Designing a nanobody against a bacterial SRPBCC family protein

The target is a bacterial SRPBCC family protein: MRRYIHETVVSTPPESLFRAITELTHWPRWDPELESIEHDGALAPGTRFFLTPRGGPRVRMSIEKAEAPSCFSDLSHLPLATLRTVHEFHPVPGGGTRVRLTLEVFGPLGFLWDRLLVRKQAAGAEAQTRAFVRHVEQRS

The starting nanobody is: EVQLVESGGGQVETGGSLRLSCQASGSLSSFAAMAWFRQRPGKEREFVATIMLSDGSTTYGSSVKGRFTISRDNAKSTVYLQMNSLKPEDTAVYYCYALRLLRGSWGQGTQVTVSS

Structure prediction before any mutation:
Amino acid sequence: MRRYIHETVVSTPPESLFRAITELTHWPRWDPELESIEHDGALAPGTRFFLTPRGGPRVRMSIEKAEAPSCFSDLSHLPLATLRTVHEFHPVPGGGTRVRLTLEVFGPLGFLWDRLLVRKQAAGAEAQTRAFVRHVEQRS
Amino acid sequence: EVQLVESGGGQVETGGSLRLSCQASGSLSSFAAMAWFRQRPGKEREFVATIMLSDGSTTYGSSVKGRFTISRDNAKSTVYLQMNSLKPEDTAVYYCYALRLLRGSWGQGTQVTVSS
Repeated sequence: MRRYIHETVVSTPPESLFRAITELTHWPRWDPELESIEHDGALAPGTRFFLTPRGGPRVRMSIEKAEAPSCFSDLSHLPLATLRTVHEFHPVPGGGTRVRLTLEVFGPLGFLWDRLLVRKQAAGAEAQTRAFVRHVEQRS
Repeated sequence: EVQLVESGGGQVETGGSLRLSCQASGSLSSFAAMAWFRQRPGKEREFVATIMLSDGSTTYGSSVKGRFTISRDNAKSTVYLQMNSLKPEDTAVYYCYALRLLRGSWGQGTQVTVSS
């Protein structure tokens, strides 16, 4: 199992961040690696949805946890591996929000997917988080 | 649509050697990785070895490290598993696996039987 954690502090309230991260069909608006999301709006644990990265193919996804306003967790079902992506939003003293992104890959080929994909996603976490927050702030 | 054909299985005595082959349809350069898995009697399919086709780096399962070697021949579009110092617990169906983009493909498997 390999885990990557990225944190940054932003001025955006946790409620705004949580609302935006749970608008799954809007993810391509701030994540340039995504072409589309197919999601019916349900947020219950176990809800399935589909993510199509640019260049395909379509990836099977499920929601692991959606606990407003502090946590959204999803699972990417890769060949012989699972990638868990956790967004956490916690208030900090002084009025900001700590945004934590955790990427965790496991399964029989977890080490392979770490080398092929997840390391690169983790290396881009700061830029992705800034793009996400900018997207949220432009809506408010 | 990737086709994988394993060969080289058979029966061998404890301490013996076998070489498995997996021939892929198309060029190996089109894959991110190729791997071997095995399913021992009454067990779930388990990882044996993998090779990253971009740089040739290899990774092995702990039970086979030092005894098994994965390699490739790009001209023949083939990946090999050299199995040395075989033990009865290596008895399994061995499966070739190829990963292209986000899609994995399996071969049909080849039986390896190690007698005591």

Every structure here is computed, and the effect of each sequence change is inferred from those predictions rather than measured.

The first substitution is T59V, in the nanobody's CDR2 (numbering runs sequentially along each chain). The starting design has no reliable placement on the target, so T59 has no contacts to report. The T59V mutant is expected to bind about as well as the starting design. Trading a hydroxyl for a methyl leaves the placement just as uncertain, and threonine stays.

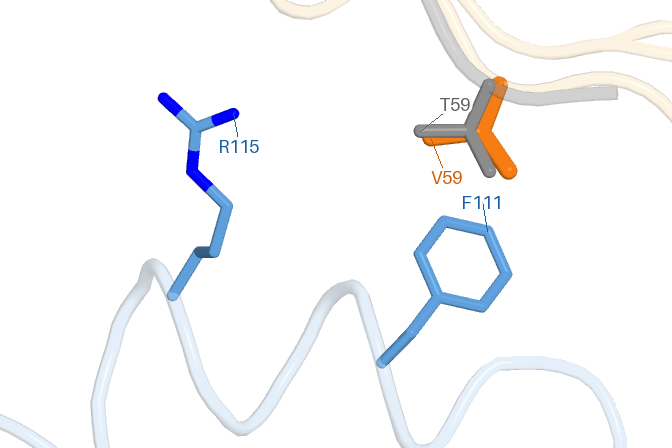
T59V near target residues F111 and R115, with the old side chain in gray, the new one in orange and the target's residues in blue. Dashes in these pictures mark polar contacts in a single prediction; the description keeps to bonds found in a majority of the models.

Y97Q replaces an aromatic ring at the base of CDR3, also without assignable contacts, with a polar amide. Its predicted effect is to reduce target engagement relative to the starting design. Neither version docks convincingly, so contacts cannot explain the loss. Tyrosine stays.

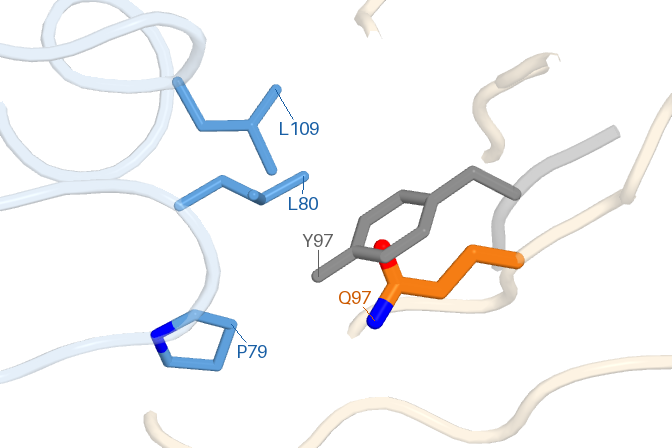
Y97Q with target residues P79, L80 and L109.

L99D puts a negative charge in place of a CDR3 leucine whose partners are likewise unknown. Predicted binding suffers. The mutant finds no dependable position either, and it is only a guess that a useful nonpolar surface has been lost.

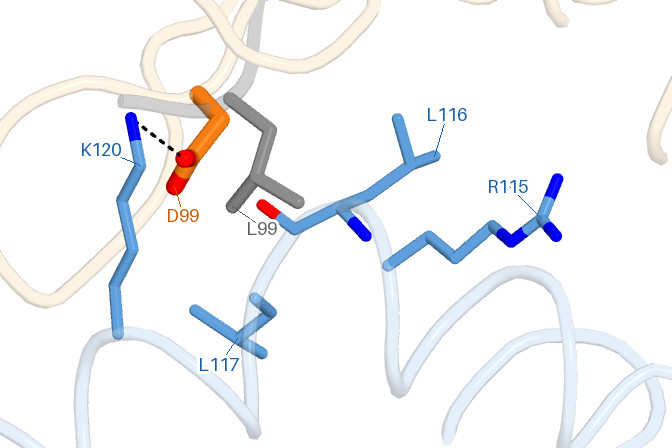
L99D, with the old binder laid onto the new pose, near target residues R115, L116, L117 and K120.

L102R changes another CDR3 leucine with no defined contacts, this time to arginine. The mutant is predicted to bind much as the starting design does. It does settle on the target, with R102 lying against the target's P53, P57 and W113, probably by way of its long carbon stem and flat tip. With no clear gain, however, it is not carried forward.

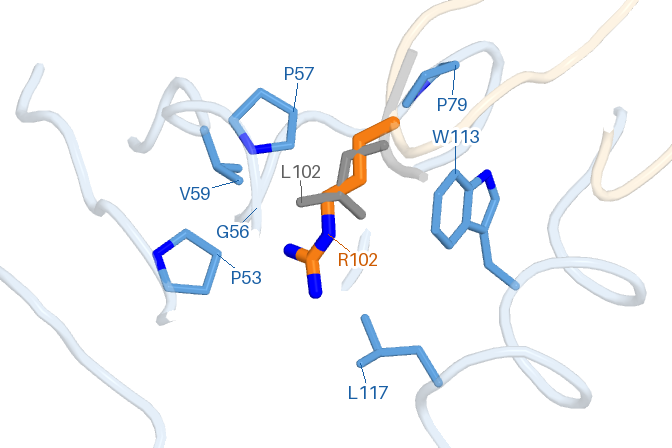
L102R among target residues including P53, P57 and W113.

T50F swaps a small CDR2 threonine, with no established partner, for a large aromatic ring. Modelled target engagement is comparable to that of the starting design. The complex remains unresolved, which leaves no sign of what the ring might touch, and T50 is retained.

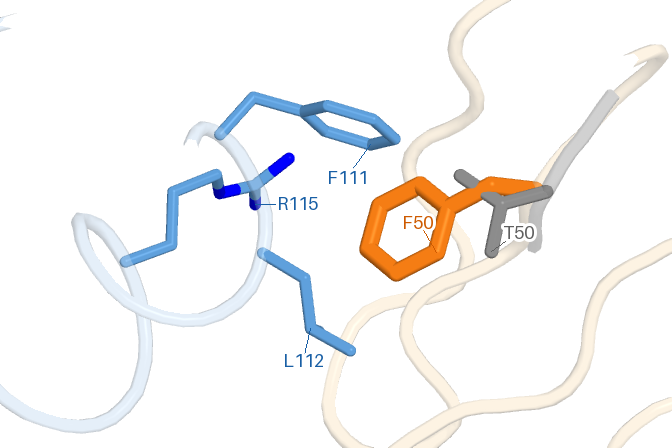
T50F with target residues F111, L112 and R115.

L101R introduces arginine at a CDR3 leucine whose contacts are also undefined. Predicted binding improves, and this mutant becomes the best design so far. The nanobody now has a definite position, in which R101 makes a hydrogen bond to the backbone of the target's G55. Glycine leaves a loop's backbone accessible, and a long hydrogen bond donor may anchor CDR3 there in a way that leucine cannot.

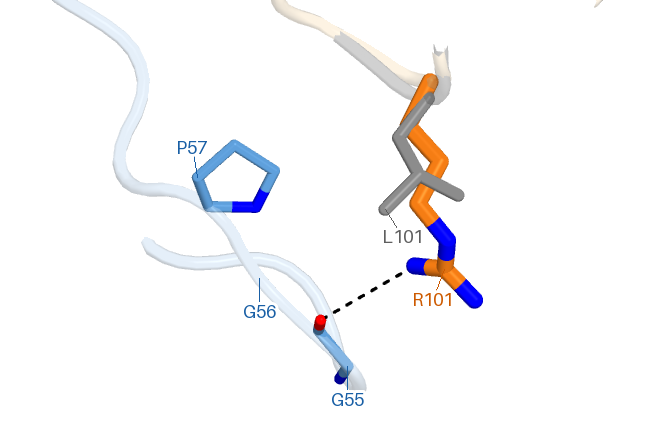
L101R beside target residues G55, G56 and P57.

With R101 in place, M52H alters a CDR2 methionine that rests against L112, R115 and L116 on a target helix. The mutant is expected to bind far less avidly than the best design so far, and it can no longer be placed reliably. A flexible, nonpolar methionine can mold itself around leucines, while the rigid, more polar histidine probably cannot.

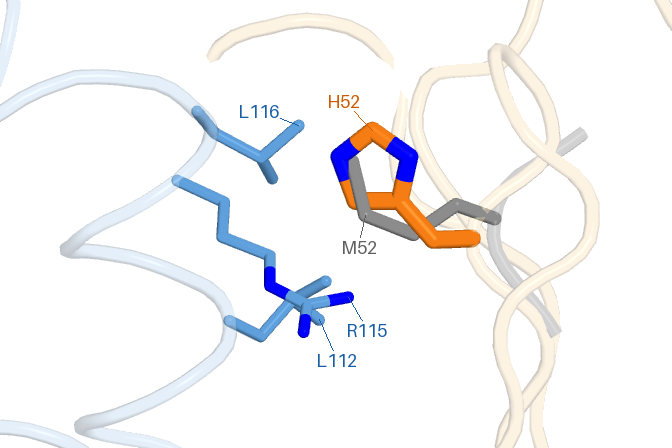
M52H with target residues L112, R115 and L116.

L102G removes the CDR3 side chain that touches the target's P57 and W113. Computed target engagement is reduced, and the docking becomes uncertain. Glycine offers nothing to lay against those rings and may also loosen the loop. Arginine, tolerated here earlier, at least supplied a sizeable side chain.

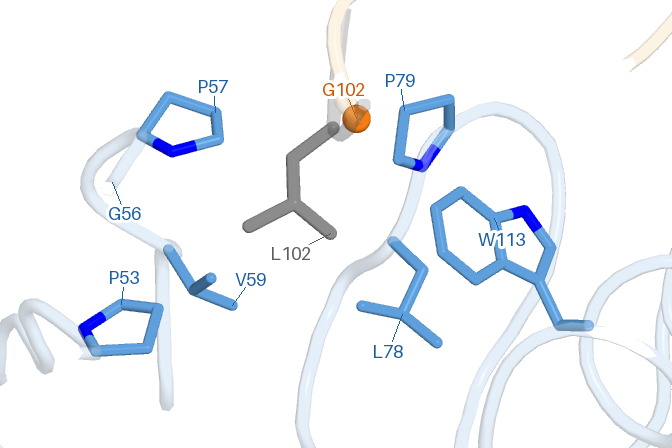
L102G among target residues including P57 and W113.

Y97R changes the CDR3 tyrosine, which now sits against the target's L80 and L109. Predicted binding suffers badly, and no trustworthy complex emerges. Leucines offer a charged group nothing in return for the water it must shed. Since glutamine also did worse than tyrosine, the position seems to need a broad, largely nonpolar face.

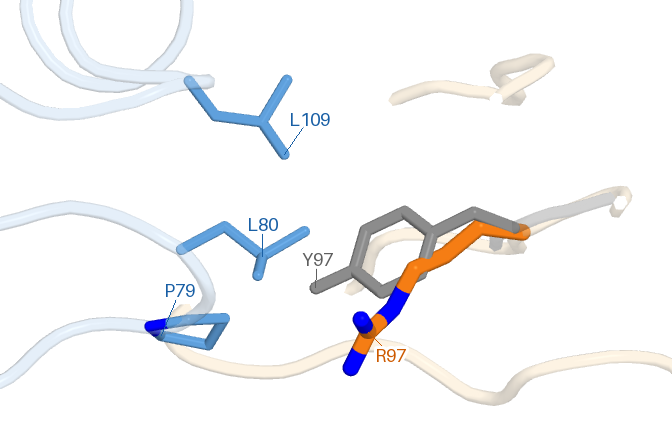
Y97R, laid onto the earlier design's pose, with target residues P79, L80 and L109.

A32S adds a hydroxyl to a CDR1 alanine that contacts the target's L116. The mutant is predicted to bind about as well as the best design so far. S32 keeps the same contact, suggesting there is room for a small addition but nothing to gain from it. Alanine stays.

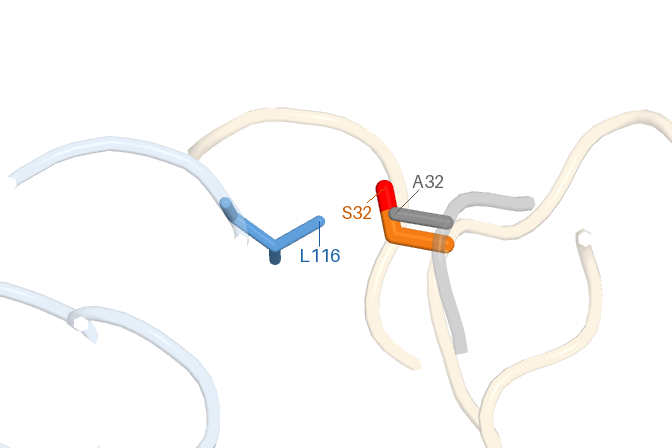
A32S beside the target's L116.

A32N places a larger amide at that same point of contact with the target's L116. Modelled engagement is reduced, and the nanobody's position becomes unclear. Set beside the serine result, this suggests that asparagine is too bulky or too polar for such a close approach to a leucine.

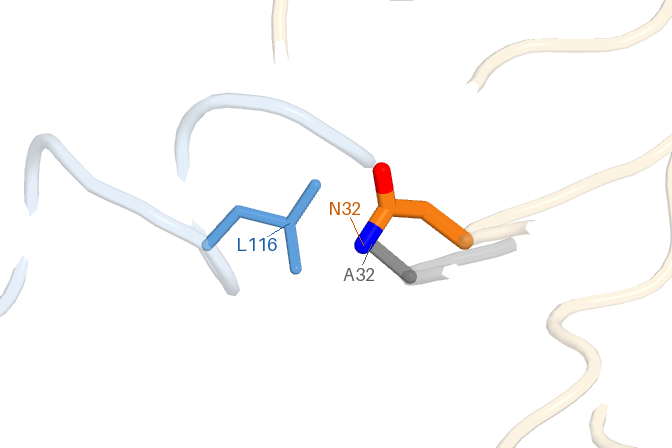
A32N beside the target's L116.

R103W replaces a CDR3 arginine that only grazes the target's P57 and P79. Predicted binding suffers greatly, with no dependable placement for the mutant. Such light contacts do not explain so large a loss. The bulky ring may crowd the interface or change the shape of CDR3.

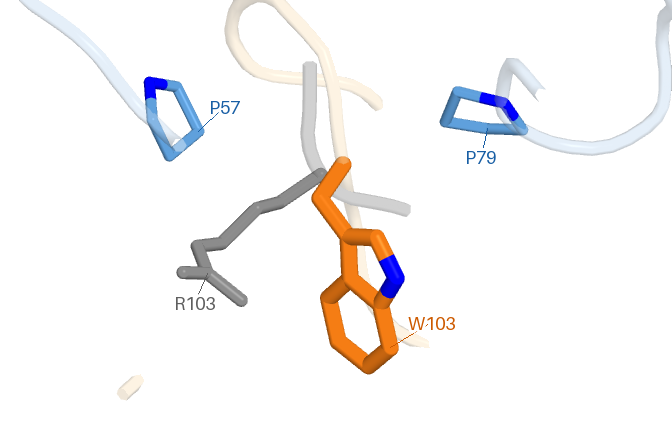
R103W, laid onto the earlier design's pose, with target residues P57 and P79.

M52G strips away the CDR2 side chain that meets the target's L112, R115 and L116. The mutant is expected to bind far less avidly than the best design so far, and its docking is unresolved. Glycine presumably leaves a gap against the helix. Together with the histidine result, this points to a need for both reach and nonpolar character.

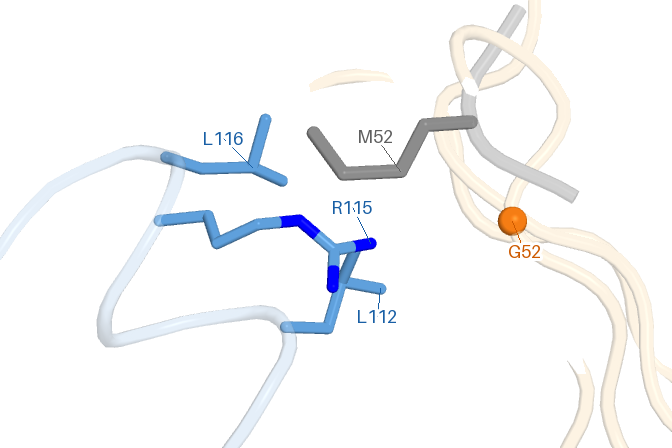
M52G with target residues L112, R115 and L116.

L99N exchanges the CDR3 leucine lying against the target's P79 and W113 for a polar residue of similar size. Computed engagement is sharply reduced, and the mutant has no well-defined position. An amide is probably a poor partner for these nonpolar rings, which fits the earlier loss with aspartate.

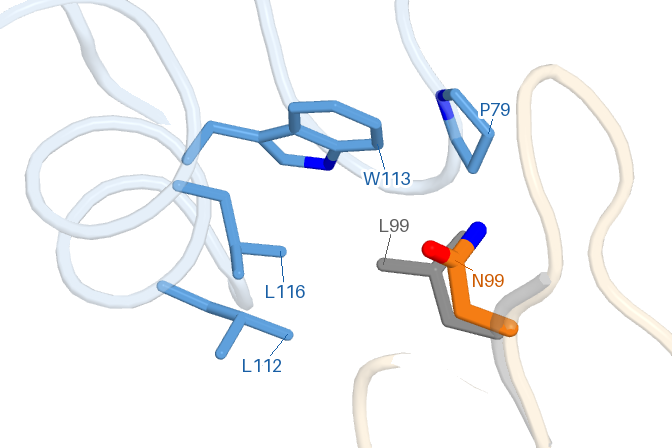
L99N, laid onto the earlier design's pose, with target residues P79, L112, W113 and L116.

L102F puts an aromatic ring where the nanobody's leucine touches the target's P57 and W113. Predicted binding improves, and F102 joins R101 in the best design so far. The phenylalanine keeps those contacts and also reaches the target's P53, V59 and L78. It appears to fill a nonpolar hollow that leucine and arginine occupy only partly and glycine would leave empty.

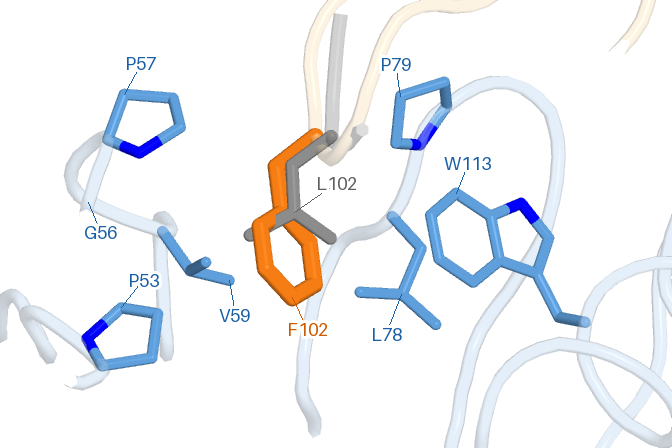
L102F among target residues including P53, P57, V59, L78 and W113.

G104D gives an acidic side chain to a CDR3 glycine that just brushes the target's P79. The mutant is expected to bind far more avidly than the best design so far, and it takes that design's place. D104 now rests against P79. Nearby, the nanobody's R101 gains contact with the target's P57, and its R103 gains a hydrogen bond to the backbone of the target's R58. The aspartate makes no salt bridge with the target, so the benefit may be partly indirect: replacing a flexible glycine could steady CDR3 in a shape that presents its neighbors better.

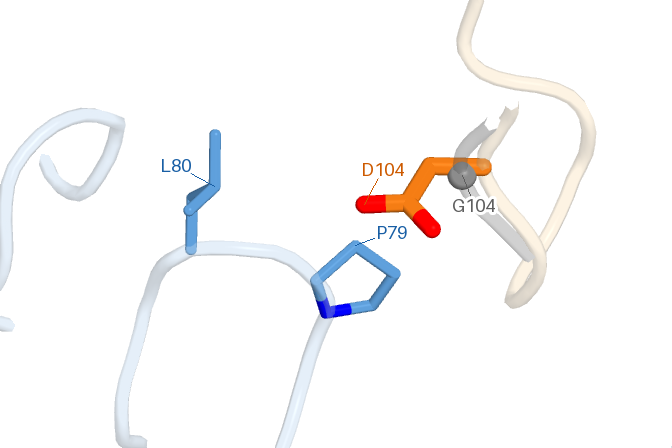
G104D with target residues P79 and L80.

F102L restores leucine, now with D104 present, where the nanobody's ring contacts the target's P53, P57, V59, L78 and W113. Predicted engagement is reduced. Leucine still touches P53, P57 and W113 but misses V59 and L78, and the hydrogen bond from the nanobody's R103 to the target's R58 disappears. The ring seems both to fill the hollow and to help position the adjacent residue, and it stays.

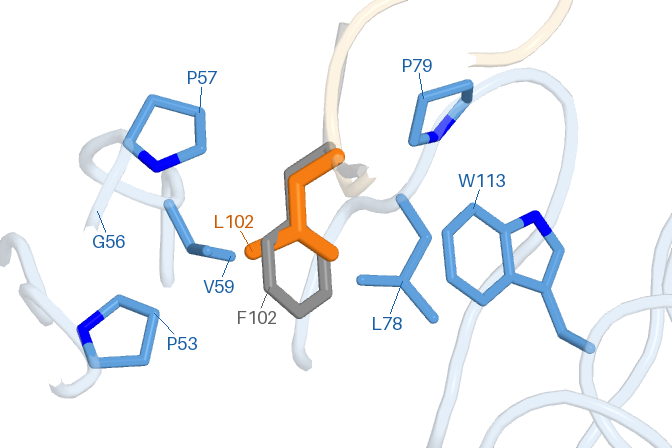
F102L among target residues including P53, P57, V59, L78 and W113.

M52G is now made alongside R101, F102 and D104, again removing the methionine that lies against the target's L112, R115 and L116. Predicted binding suffers severely, and the nanobody loses its clear placement. The remodelled CDR3 apparently cannot make up for lost packing against the helix.

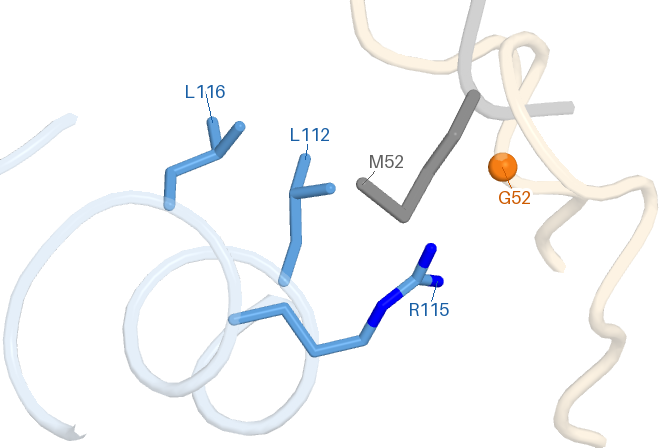
M52G in the design carrying R101, F102 and D104, with target residues L112, R115 and L116.

The best design overall carries L101R, L102F and G104D. It has a confidently modelled interface and is predicted to bind far better than the starting nanobody.

Its sequence is: EVQLVESGGGQVETGGSLRLSCQASGSLSSFAAMAWFRQRPGKEREFVATIMLSDGSTTYGSSVKGRFTISRDNAKSTVYLQMNSLKPEDTAVYYCYALRRFRDSWGQGTQVTVSS

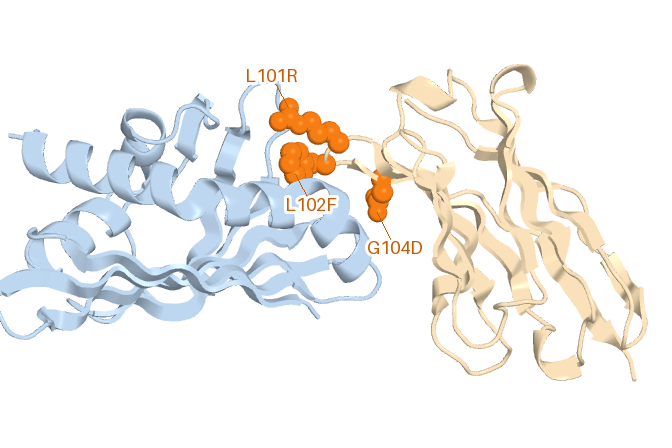
The whole final complex, with the target in pale blue, the nanobody in pale orange and the side chains changed by L101R, L102F and G104D as orange spheres.

Against this target, the predictions favor broad nonpolar packing combined with hydrogen bonds to exposed backbone. In the nanobody's CDR3, they favor phenylalanine at 102 for the hollow lined by the target's P53, P57, V59, L78 and W113, with an arginine on either side. In the final model, R101 bonds to the backbone of the target's R54 and G56, and R103 to that of its R58. Aspartate is strongly preferred to glycine at 104, beside the target's P79. Position 99 favors leucine against the target's P79 and W113, and position 97 favors tyrosine against its L80 and L109.

Along the target's helix, the predictions favor a long, flexible, nonpolar side chain at nanobody position 52 and a small one, alanine or serine, at 32. The final model also has the nanobody's T50 and T59 against the target's F111, while D55 forms a salt bridge and S57 a hydrogen bond with the target's R115. The framework residues F37, F47 and W106 together cover the target's L80, L109 and F111. Positions 50 and 59 were varied only before the nanobody had a clear placement, and these other supporting residues were never changed, so their preferences remain open.

The changes to avoid, as the predictions have it, are polar or charged replacements at nanobody positions 97 and 99, histidine or glycine at 52, asparagine at 32, tryptophan at 103, and shrinking the ring at 102 to leucine or glycine.